User: What surface of the bacterial disulfide-bond oxidoreductase YfcG does this antibody Fv cover?

Target: MTLKIYGAPRSRAFRVLWAAEELGIPYEHIPTDFQDGSKKPEFLAINPNGRIPAIDDGGFHLFESLAITMYLAKKHGGAKLYPATPEAEACLWQWSLWGANEIELPLVQWIGNRYVLPPDKRSETIAAEAEAKLPRPLAVLDAHLANRQYMVGDAFTIADLNVASLLYTAWFNKADLSRWPNVKAWLDRILARPGALKARKLREV

Starting Fv: VH: QITLKESGPTLVKPTQTLTLTCTVSGFSLTYSGVHWIRQPPGKALEWLGVIYSDDDKIYNAAFMSRLTITKDNSKNQVVLTMNNMDPVDTATYYCARALDVNPSLGYWGQGTLVTVSS VL: DIQMTQSPSSLSASVGDRVTITCKASQDISAFVAWYQQKPGKAPKLLIYDASTRYTGVPDRFSGSGYGTDFTFTISSLQPEDIATYFCQQNYRKTGTFGQGTKLEIK

Predicted structure:
């Protein structure tokens, strides 16, 4: 009956938990770690890839964290967070897919190897290569935000949530974003939303 | 059909507070913002400010000391309040909405003329 | 603040003429310019955004161009119904600034 969210807050499950909080929908968070919990037969029945996050929404199973956030907003949001017109919906998909393809991997590699991984597991080479890949997509995002409060239209949507969640670890670890002042200002605002703060409490403890 | 309509007094005395209401239809204030613009007779348009769907506001710095924008989502109303009116504030006041995917103002109310005189 | 200097302030032209109006921004604003038409007693009407994109339903005799600081609005063949005041607006920042307007009259 109740939406079940499988995953760990310090993972891509963060954006799913955040989406549920923004939408104000009831959910059961089922802690599931990447190493053991995600490999159990009962979880593999939900996501055969053995990866977190995944959801069970009244027997409907779904994986891919960005797809899950869009599904939750479209099904449970009552037009909240999900745009109504085809053009605005296309922009939401564009920015979400763009973020996954252009930002996610190099950002994880950058922040992991500068701030998060144990020092003996960090690679300067990987960090430097990741830092070299990020200026172009961050400049695209910064230019887009120069005259916008939000990614799509005049309201917070899943596009903001999906992209901001991809940049969360850079923002939280205080990586230097001064080259992209519109991105920095937008992250400061978006990640201070009440729904974001609720989800952040789960991962920042 | 998206519509915006301004209402309120057409005559205000100097030093009084102006209150104008923008009533919207065809869209929800929970999912879009509303801008206020004014135009003194025969002069350029002046952008006053915006209230976004999440109640964030940005005001033109020239007016921010006397300007407040609020809204009531359930009534589909956005309210402009401007304190300490002066004859130079005589203008037609518009509310407007941006396009869904561009910040340009594609939807305008018809405007209401506010005269400030003794 | 970003100033938009529009010229000419007024002009007269005949039906069928090509009309050109310019806007100069006080700083580089990329392509973030909109153009509006305002008929007497009416609200402004969006014609062009992002310097060159025609808004839905706008006749193709209206066009725009430019990048950086210099922007041009053109009516390729003036029609009688085009009598209006035309405004440019920067929206490089969230607080948009308008040009002074160009009053267009038909001879």
């Amino acid at each position: 009956m109740t939406l079940k969210i499988y995953g760990a807050p310090r993972s891509r499950a963060f954006r799913v938990l955040w989406a549920a909080e923004e939408l104000g929908i009831p959910y059961e968070h089922i802690p599931t770690d990447f190493q053991d919990g995600s490999k159990k037969p009962e979880f593999l029945a939900i996501n055969p890839n053995g990866r977190i996050p995944a959801i069970d929404d009244g027997g409907f199973h779904l994986f891919e964290s960005l797809a899950i956030t869009m599904y939750l907003a479209k099904k449970h949001g009552g037009a909240k967070l999900y745009p109504a017109t085809p053009e605005a919906e296309a922009c939401l998909w564009q920015w979400s897919l763009w973020g996954a393809n252009e930002i996610e991997l190099p950002l994880v590699q950058w922040i992991g190897n500068r701030y998060v991984l144990p020092p003996d597991k960090r690679s300067e080479t990987i960090a430097a290569e990741a830092e070299a890949k990020l200026p172009r997509p961050l400049a695209v995002l910064d230019a887009h935000l120069a005259n916008r409060q939000y990614m799509v239209g005049d309201a917070f949507t899943i596009a903001d949530l999906n992209v901001a969640s991809l940049l969360y670890t850079a923002w939280f670890n205080k990586a230097d974003l001064s080259r992209w002042p519109n991105v920095k200002a937008w992250l400061d605002r978006i990640l201070a939303r009440p729904g974001a703060l609720k989800a952040r409490k789960l991962r920042e403890v | 059909q998206i519509t915006l309509k301004e209402s309120g007094p057409t005559l205000v005395k100097p030093t009084q507070t102006l209150t104008l209401t923008c009533t919207v239809s065809g869209f929800s204030l929970t999912y879009s913002g509303v801008h206020w613009i004014r135009q003194p007779p025969g002069k350029a348009l002046e952008w006053l400010g915006v209230i976004y769907s999440d109640d964030d506001k940005i005001y033109n710095a020239a007016f921010m000391s006397r300007l407040t924008i609020t809204k009531d989502n359930s009534k589909n109303q956005v309210v402009l309040t401007m304190n300490n009116m002066d004859p130079v504030d005589t203008a037609t006041y518009y509310c407007a909405r941006a396009l869904d995917v561009n910040p340009s103002l594609g939807y305008w109310g018809q405007g209401t003329l506010v005269t400030v005189s003794s | 603040d970003i100033q938009m200097t529009q010229s000419p302030s007024s002009l007269s032209a005949s039906v069928g003429d090509r009309v050109t109006i310019t806007c100069k921004a006080s700083q580089d604003i990329s392509a973030f310019v909109a153009w509006y038409q305002q008929k007497p007693g009416k609200a402004p009407k969006l014609l062009i955004y992002d310097a060159s994109t025609r808004y839905t339903g706008v006749p193709d005799r209206f066009s725009g161009s430019g990048y950086g600081t210099d922007f041009t609005f053109t009516i390729s063949s003036l029609q009688p119904e085009d009598i209006a005041t035309y405004f440019c607006q920067q929206n490089y920042r969230k607080t948009g600034t308008f040009g002074q307007g160009t009053k267009l009259e038909i001879k």

Model: It covers mostly loops, centered on target N147 to A155, with A79, helix residues E87, A88 and C91, and the basic R189 and R193 around them. All structures and binding outcomes here come from computed models of the complex, not from measurement. Numbering is sequential along each chain, and antibody residues are marked heavy or light. Each mutant is compared with the template, the best design so far.

User: Heavy D56 hydrogen-bonds to target Q149. What does heavy D56->N do?

Model: It is predicted to impair binding, so the template stays. The mutant has no reliable pose, which leaves the role of the removed charge unclear.

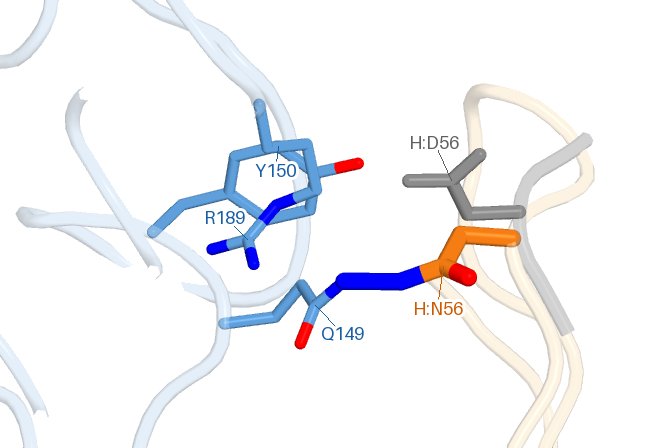
Heavy D56->N near target Q149, Y150 and R189, with the old side chain gray, the new one orange and target residues blue. The close-ups each come from a single predicted structure, whose polar contacts are dashed; the text counts only contacts that most of the models share.

User: Light K94 lies against target N147 and R148, hydrogen-bonds to Q149 and sits near the like charge of R189. What about light K94->R?

Model: The calculation strongly disfavors it. Arginine keeps the charge in a broader tip, but the model cannot place this Fv with confidence, so contacts offer no explanation.

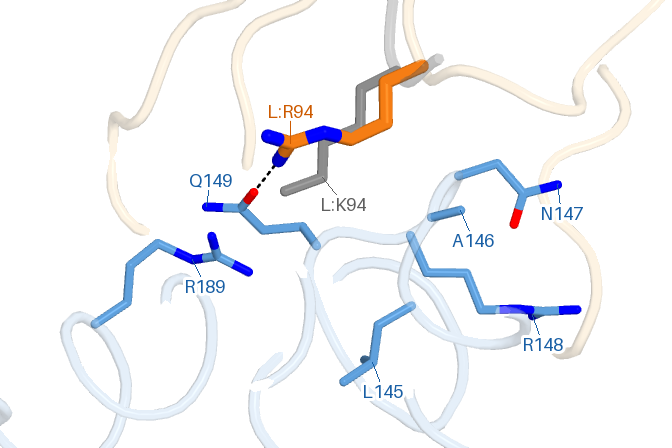
Light K94->R beside target N147, R148, Q149 and R189.

User: Heavy S104, in CDR-H3, has no steady contact with the target. How does heavy S104->Q fare?

Model: This mutant is more likely to bind, by the model, and becomes the template. The glutamine makes no lasting contact either, and a backbone hydrogen bond between heavy S53 and target D154 disappears. The benefit may be indirect, perhaps through loop shape.

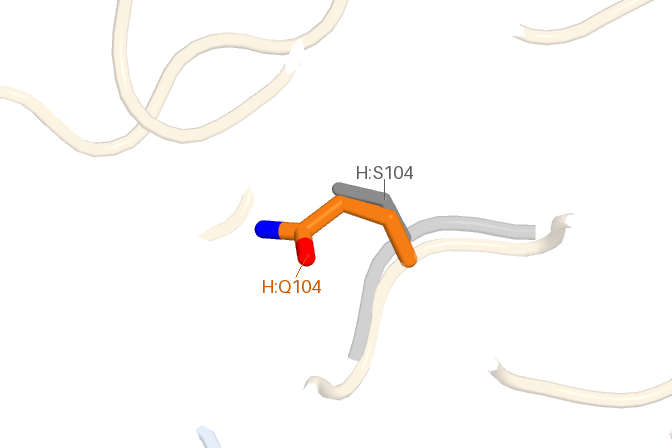
Heavy S104->Q, with no target residue close enough to draw.

User: Light K94 has the same contacts in this template. What does light K94->R do here?

Model: It is predicted to impair binding and is not kept. Arginine repeats the lysine's contacts and still sits near target R189, while heavy P103 gains contact with target R148. These contacts do not account for the decline.

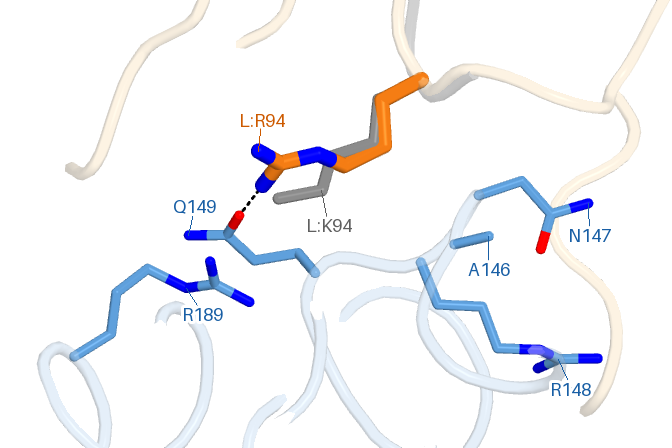
Light K94->R with target A146, N147, R148, Q149 and R189.

User: Heavy Y52 rests against target Q149, Y150 and D154. What happens with heavy Y52->H?

Model: The mutant is much less likely to bind, by the model. Histidine still touches target Q149 and hydrogen-bonds to D154, and heavy P103 reaches target N147 and R148. However, the smaller ring loses the packing against target Y150 and D154, which probably matters more than those gains.

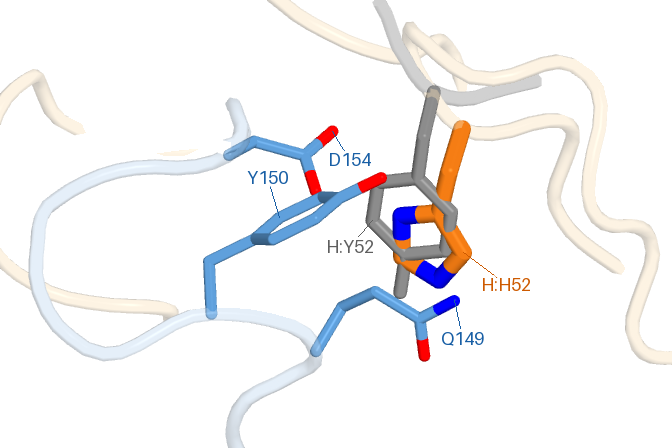
Heavy Y52->H with target Q149, Y150 and D154.

User: Heavy V101 nestles against target E87, A88 and C91, and its backbone hydrogen-bonds to R148. And heavy V101->R?

Model: It is strongly disfavored by the calculation, and no dependable complex emerges. Although target E87 offers an opposite charge, this spot on the helix may suit a compact nonpolar group better than a long charged one.

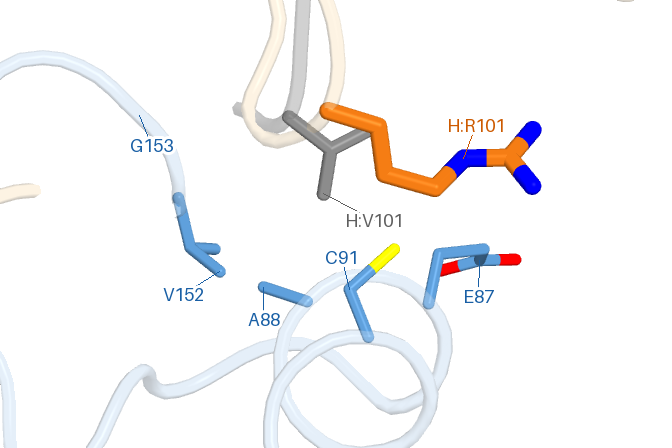
Heavy V101->R among target E87, A88, C91, V152 and G153.

User: Heavy S53 touches target A155. What does heavy S53->F give?

Model: It is predicted to impair binding severely. The pose is too uncertain to read, but a phenyl ring may not fit where serine approaches the target loop.

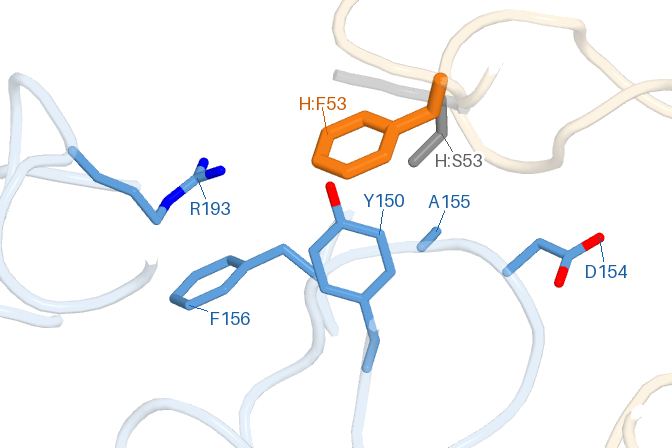
Heavy S53->F near target Y150, D154, A155, F156 and R193.

User: Heavy G33 only grazes target D154. How about heavy G33->R?

Model: By the model, this mutant is far less likely to bind, and the template stands. No convincing pose appears. Putting a long side chain where there is none may disturb the surrounding interface.

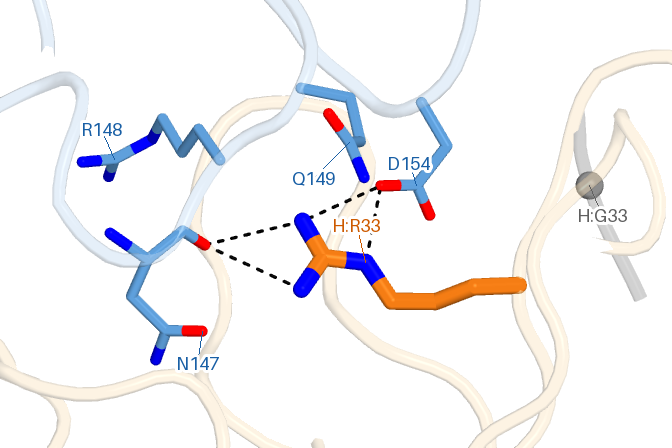
Heavy G33->R with target N147, R148, Q149 and D154.

User: Consider heavy T30->E, heavy D56->N, heavy I58->L and light K94->R together. Heavy T30 brushes target A155, heavy I58 has no regular partner, and heavy D56 and light K94 both bond to target Q149, with the lysine also against N147 and R148.

Model: The combination is favored by the calculation, and all four changes enter the template. Heavy E30 lies against target A79, heavy N56 hydrogen-bonds to target Y150, and heavy L58 makes no steady contact. Light R94 keeps the lysine's contacts and adds packing against target Q149. Elsewhere, heavy Y31 trades target K80 for P83, heavy V101 gains a backbone-to-backbone hydrogen bond with target G153, and heavy P103 meets target R148.

No single change can take the credit. Two are disfavored on their own, which suggests that their effect depends on context or that the others outweigh them.

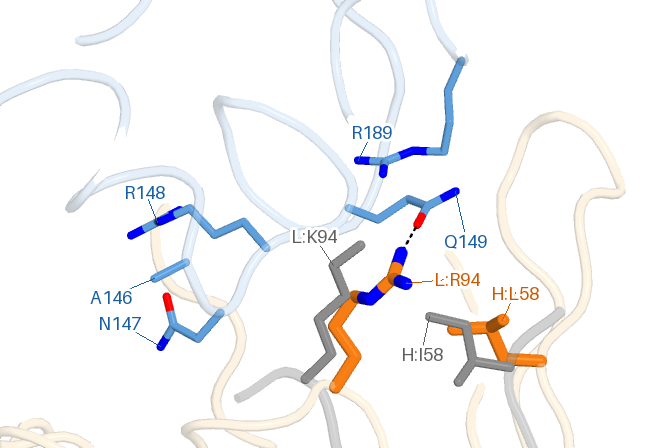
Light K94->R and heavy I58->L with target N147, R148, Q149 and R189.

User: What about combining heavy Y31->W, heavy G33->D, heavy V101->L and light R94->N? On the target, the old residues respectively touch P83, skim D154, rest on the E87 to C91 helix and contact N147 to Q149.

Model: This set is predicted to impair binding greatly, and none of it is kept. There is no trustworthy pose. An acid beside target D154 or extra bulk against the helix could be responsible, but the effects cannot be separated.

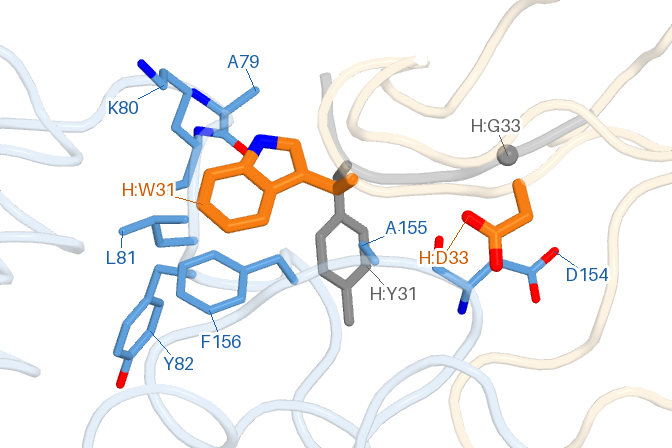
Heavy Y31->W and heavy G33->D, laid onto the template's pose, near target A79, K80, Y82, D154 and A155.

User: Heavy G106 makes no consistent target contact. Does heavy G106->A matter?

Model: It is disfavored by the calculation. Alanine finds no partner, while heavy V101 loses its bond to target G153, heavy P103 leaves target R148, and light F32 leaves target N147. Glycine may permit a CDR-H3 conformation that supports those contacts.

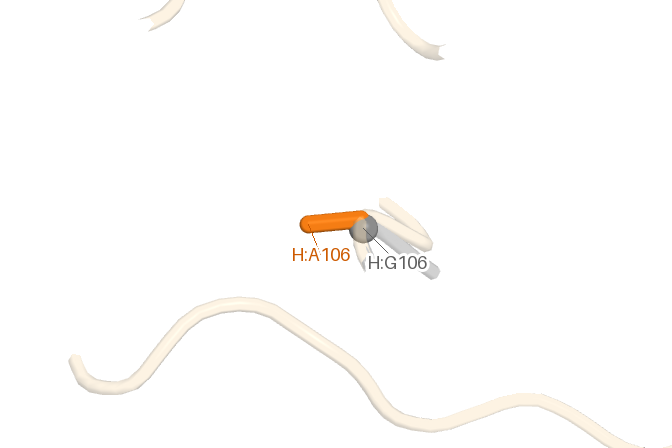
Heavy G106->A, with no target residue within drawing distance.

User: Heavy Y31 leans on target P83. What follows from heavy Y31->N?

Model: It is predicted to improve binding and is carried into the template. Asparagine hydrogen-bonds to the backbone of target A79 and Y82. A short amide seems to match this loop's available backbone groups better than an aromatic ring does.

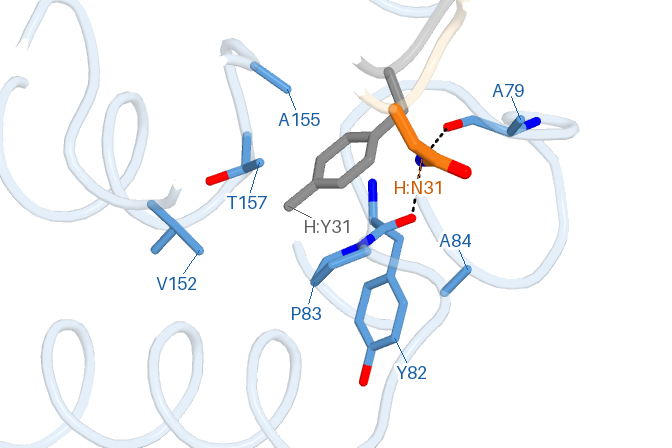
Heavy Y31->N beside target A79, Y82, P83 and A84.

User: Heavy D100 sits against target T85. And heavy D100->T?

Model: That mutant is less likely to bind, by the model. Threonine only skims target T85, A88, V152 and G153. Heavy V101 gains contact with target V152, but heavy N31 loses its bond to target Y82. The branched side chain may seat the loops less well.

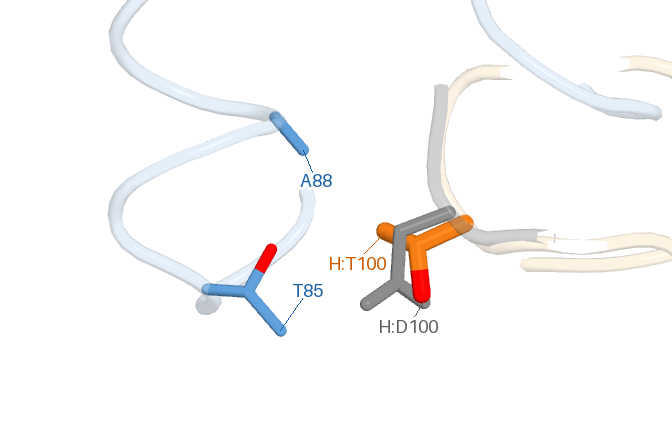
Heavy D100->T with target T85 and A88.

User: Heavy G33 still makes only glancing contact with target D154. What does heavy G33->R do on the present template?

Model: The calculation strongly disfavors it. Arginine forms a salt bridge with target D154 and hydrogen bonds to N147, and heavy S53, V101 and P103 gain contacts too. Yet heavy E30 loses target A79, and heavy N31 loses its bonds to target A79 and Y82. Making room for arginine probably pulls CDR-H1 off that loop, at a cost the new contacts do not repay.

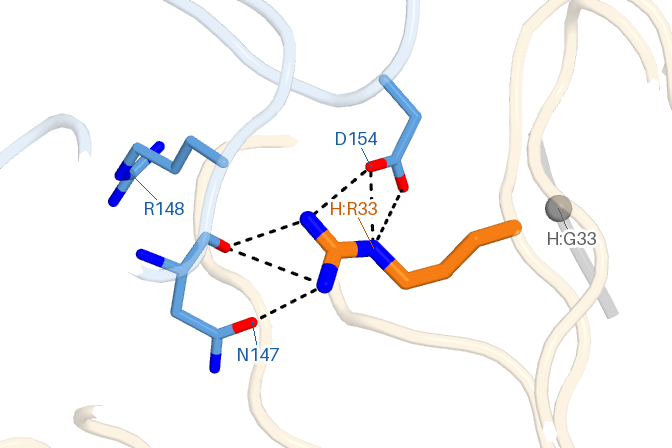
Heavy G33->R, with the template laid onto the mutant's pose, near target N147, R148 and D154.

User: With heavy Y52 against target Q149, Y150 and D154, how does heavy Y52->W compare?

Model: It is about equally likely to bind, by the model, so tyrosine stays. Tryptophan preserves that packing and adds a hydrogen bond to target D154. Histidine also bonds there, so a broad aromatic face appears to count for more than the bond.

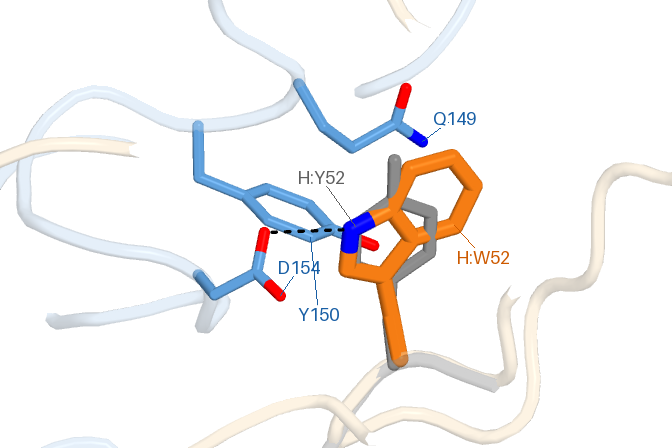
Heavy Y52->W with target Q149, Y150 and D154.

User: Heavy S28 just reaches target A79. What about heavy S28->D?

Model: It is predicted to leave binding essentially unchanged and is not adopted. Aspartate rests more fully on target A79, and heavy D54 gains packing against target Y150, but these additions seem to contribute little.

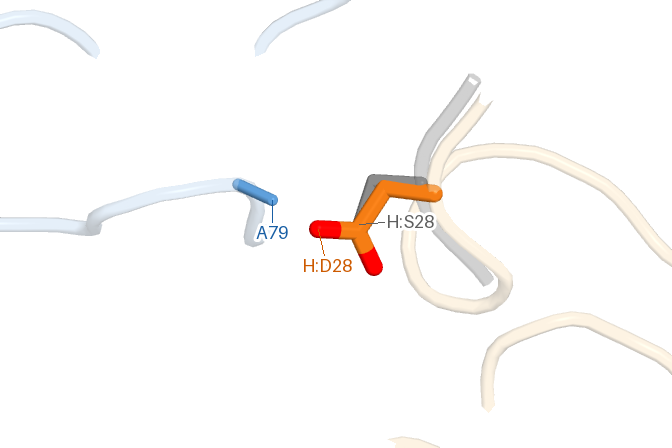
Heavy S28->D beside target A79.

User: Heavy D54 hydrogen-bonds to target Y150 and lies against R193 in a salt bridge. What does heavy D54->I do?

Model: It is predicted to impair binding sharply. Isoleucine holds no steady contact, heavy S53 loses target A155, and light R94 loses its packing with target R148 and its bond to Q149. A hydrocarbon cannot replace the carboxylate's polar interactions, which probably anchor the wider interface.

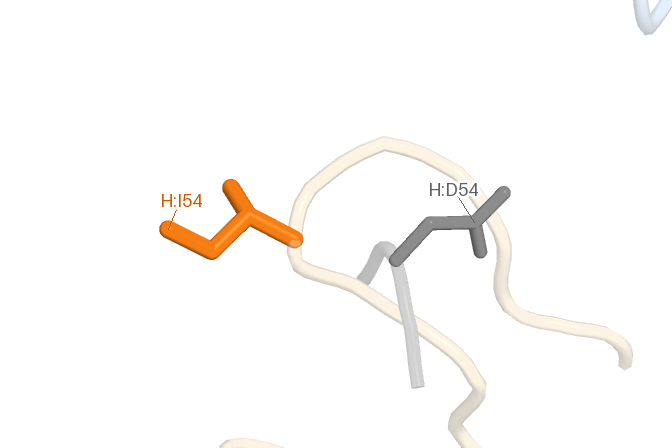
Heavy D54->I, with the template laid onto the mutant's pose and no target residue near enough to draw.

User: Which design is best overall?

Model: It is the template carrying heavy T30->E, Y31->N, D56->N, I58->L and S104->Q, plus light K94->R. By the model, it is far more likely to bind than the starting Fv, and its interface is predicted with confidence.

Final Fv: VH: QITLKESGPTLVKPTQTLTLTCTVSGFSLENSGVHWIRQPPGKALEWLGVIYSDDNKLYNAAFMSRLTITKDNSKNQVVLTMNNMDPVDTATYYCARALDVNPQLGYWGQGTLVTVSS VL: DIQMTQSPSSLSASVGDRVTITCKASQDISAFVAWYQQKPGKAPKLLIYDASTRYTGVPDRFSGSGYGTDFTFTISSLQPEDIATYFCQQNYRRTGTFGQGTKLEIK

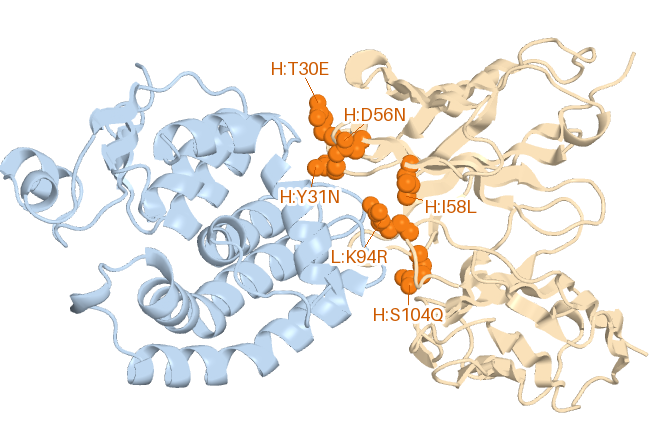
The whole final complex, with the target pale blue, the binder pale orange and side chains that differ from the start as orange spheres.

User: What does this target want from a binder?

Model: The predictions favor a large aromatic at heavy 52 against target Q149, Y150 and D154, and an acid at heavy 54 for target Y150 and R193. They favor a short amide at heavy 31 for the backbone of target A79 and Y82, aspartate at heavy 100 beside target T85, and a compact valine at heavy 101 against target E87, A88 and C91. Light F32, N91 and R94 cover target A146 to Q149, though that arginine is favored only in company with heavy E30, N56 and L58. Away from direct contact, the preference is for glutamine at heavy 104 and glycine at heavy 106.

The predictions argue against bulk at heavy 33 or 53, a smaller ring at heavy 52, a nonpolar residue at heavy 54 and a long charged one at heavy 101. Even a new salt bridge can be disfavored when it comes with the loss of contacts on a neighboring loop.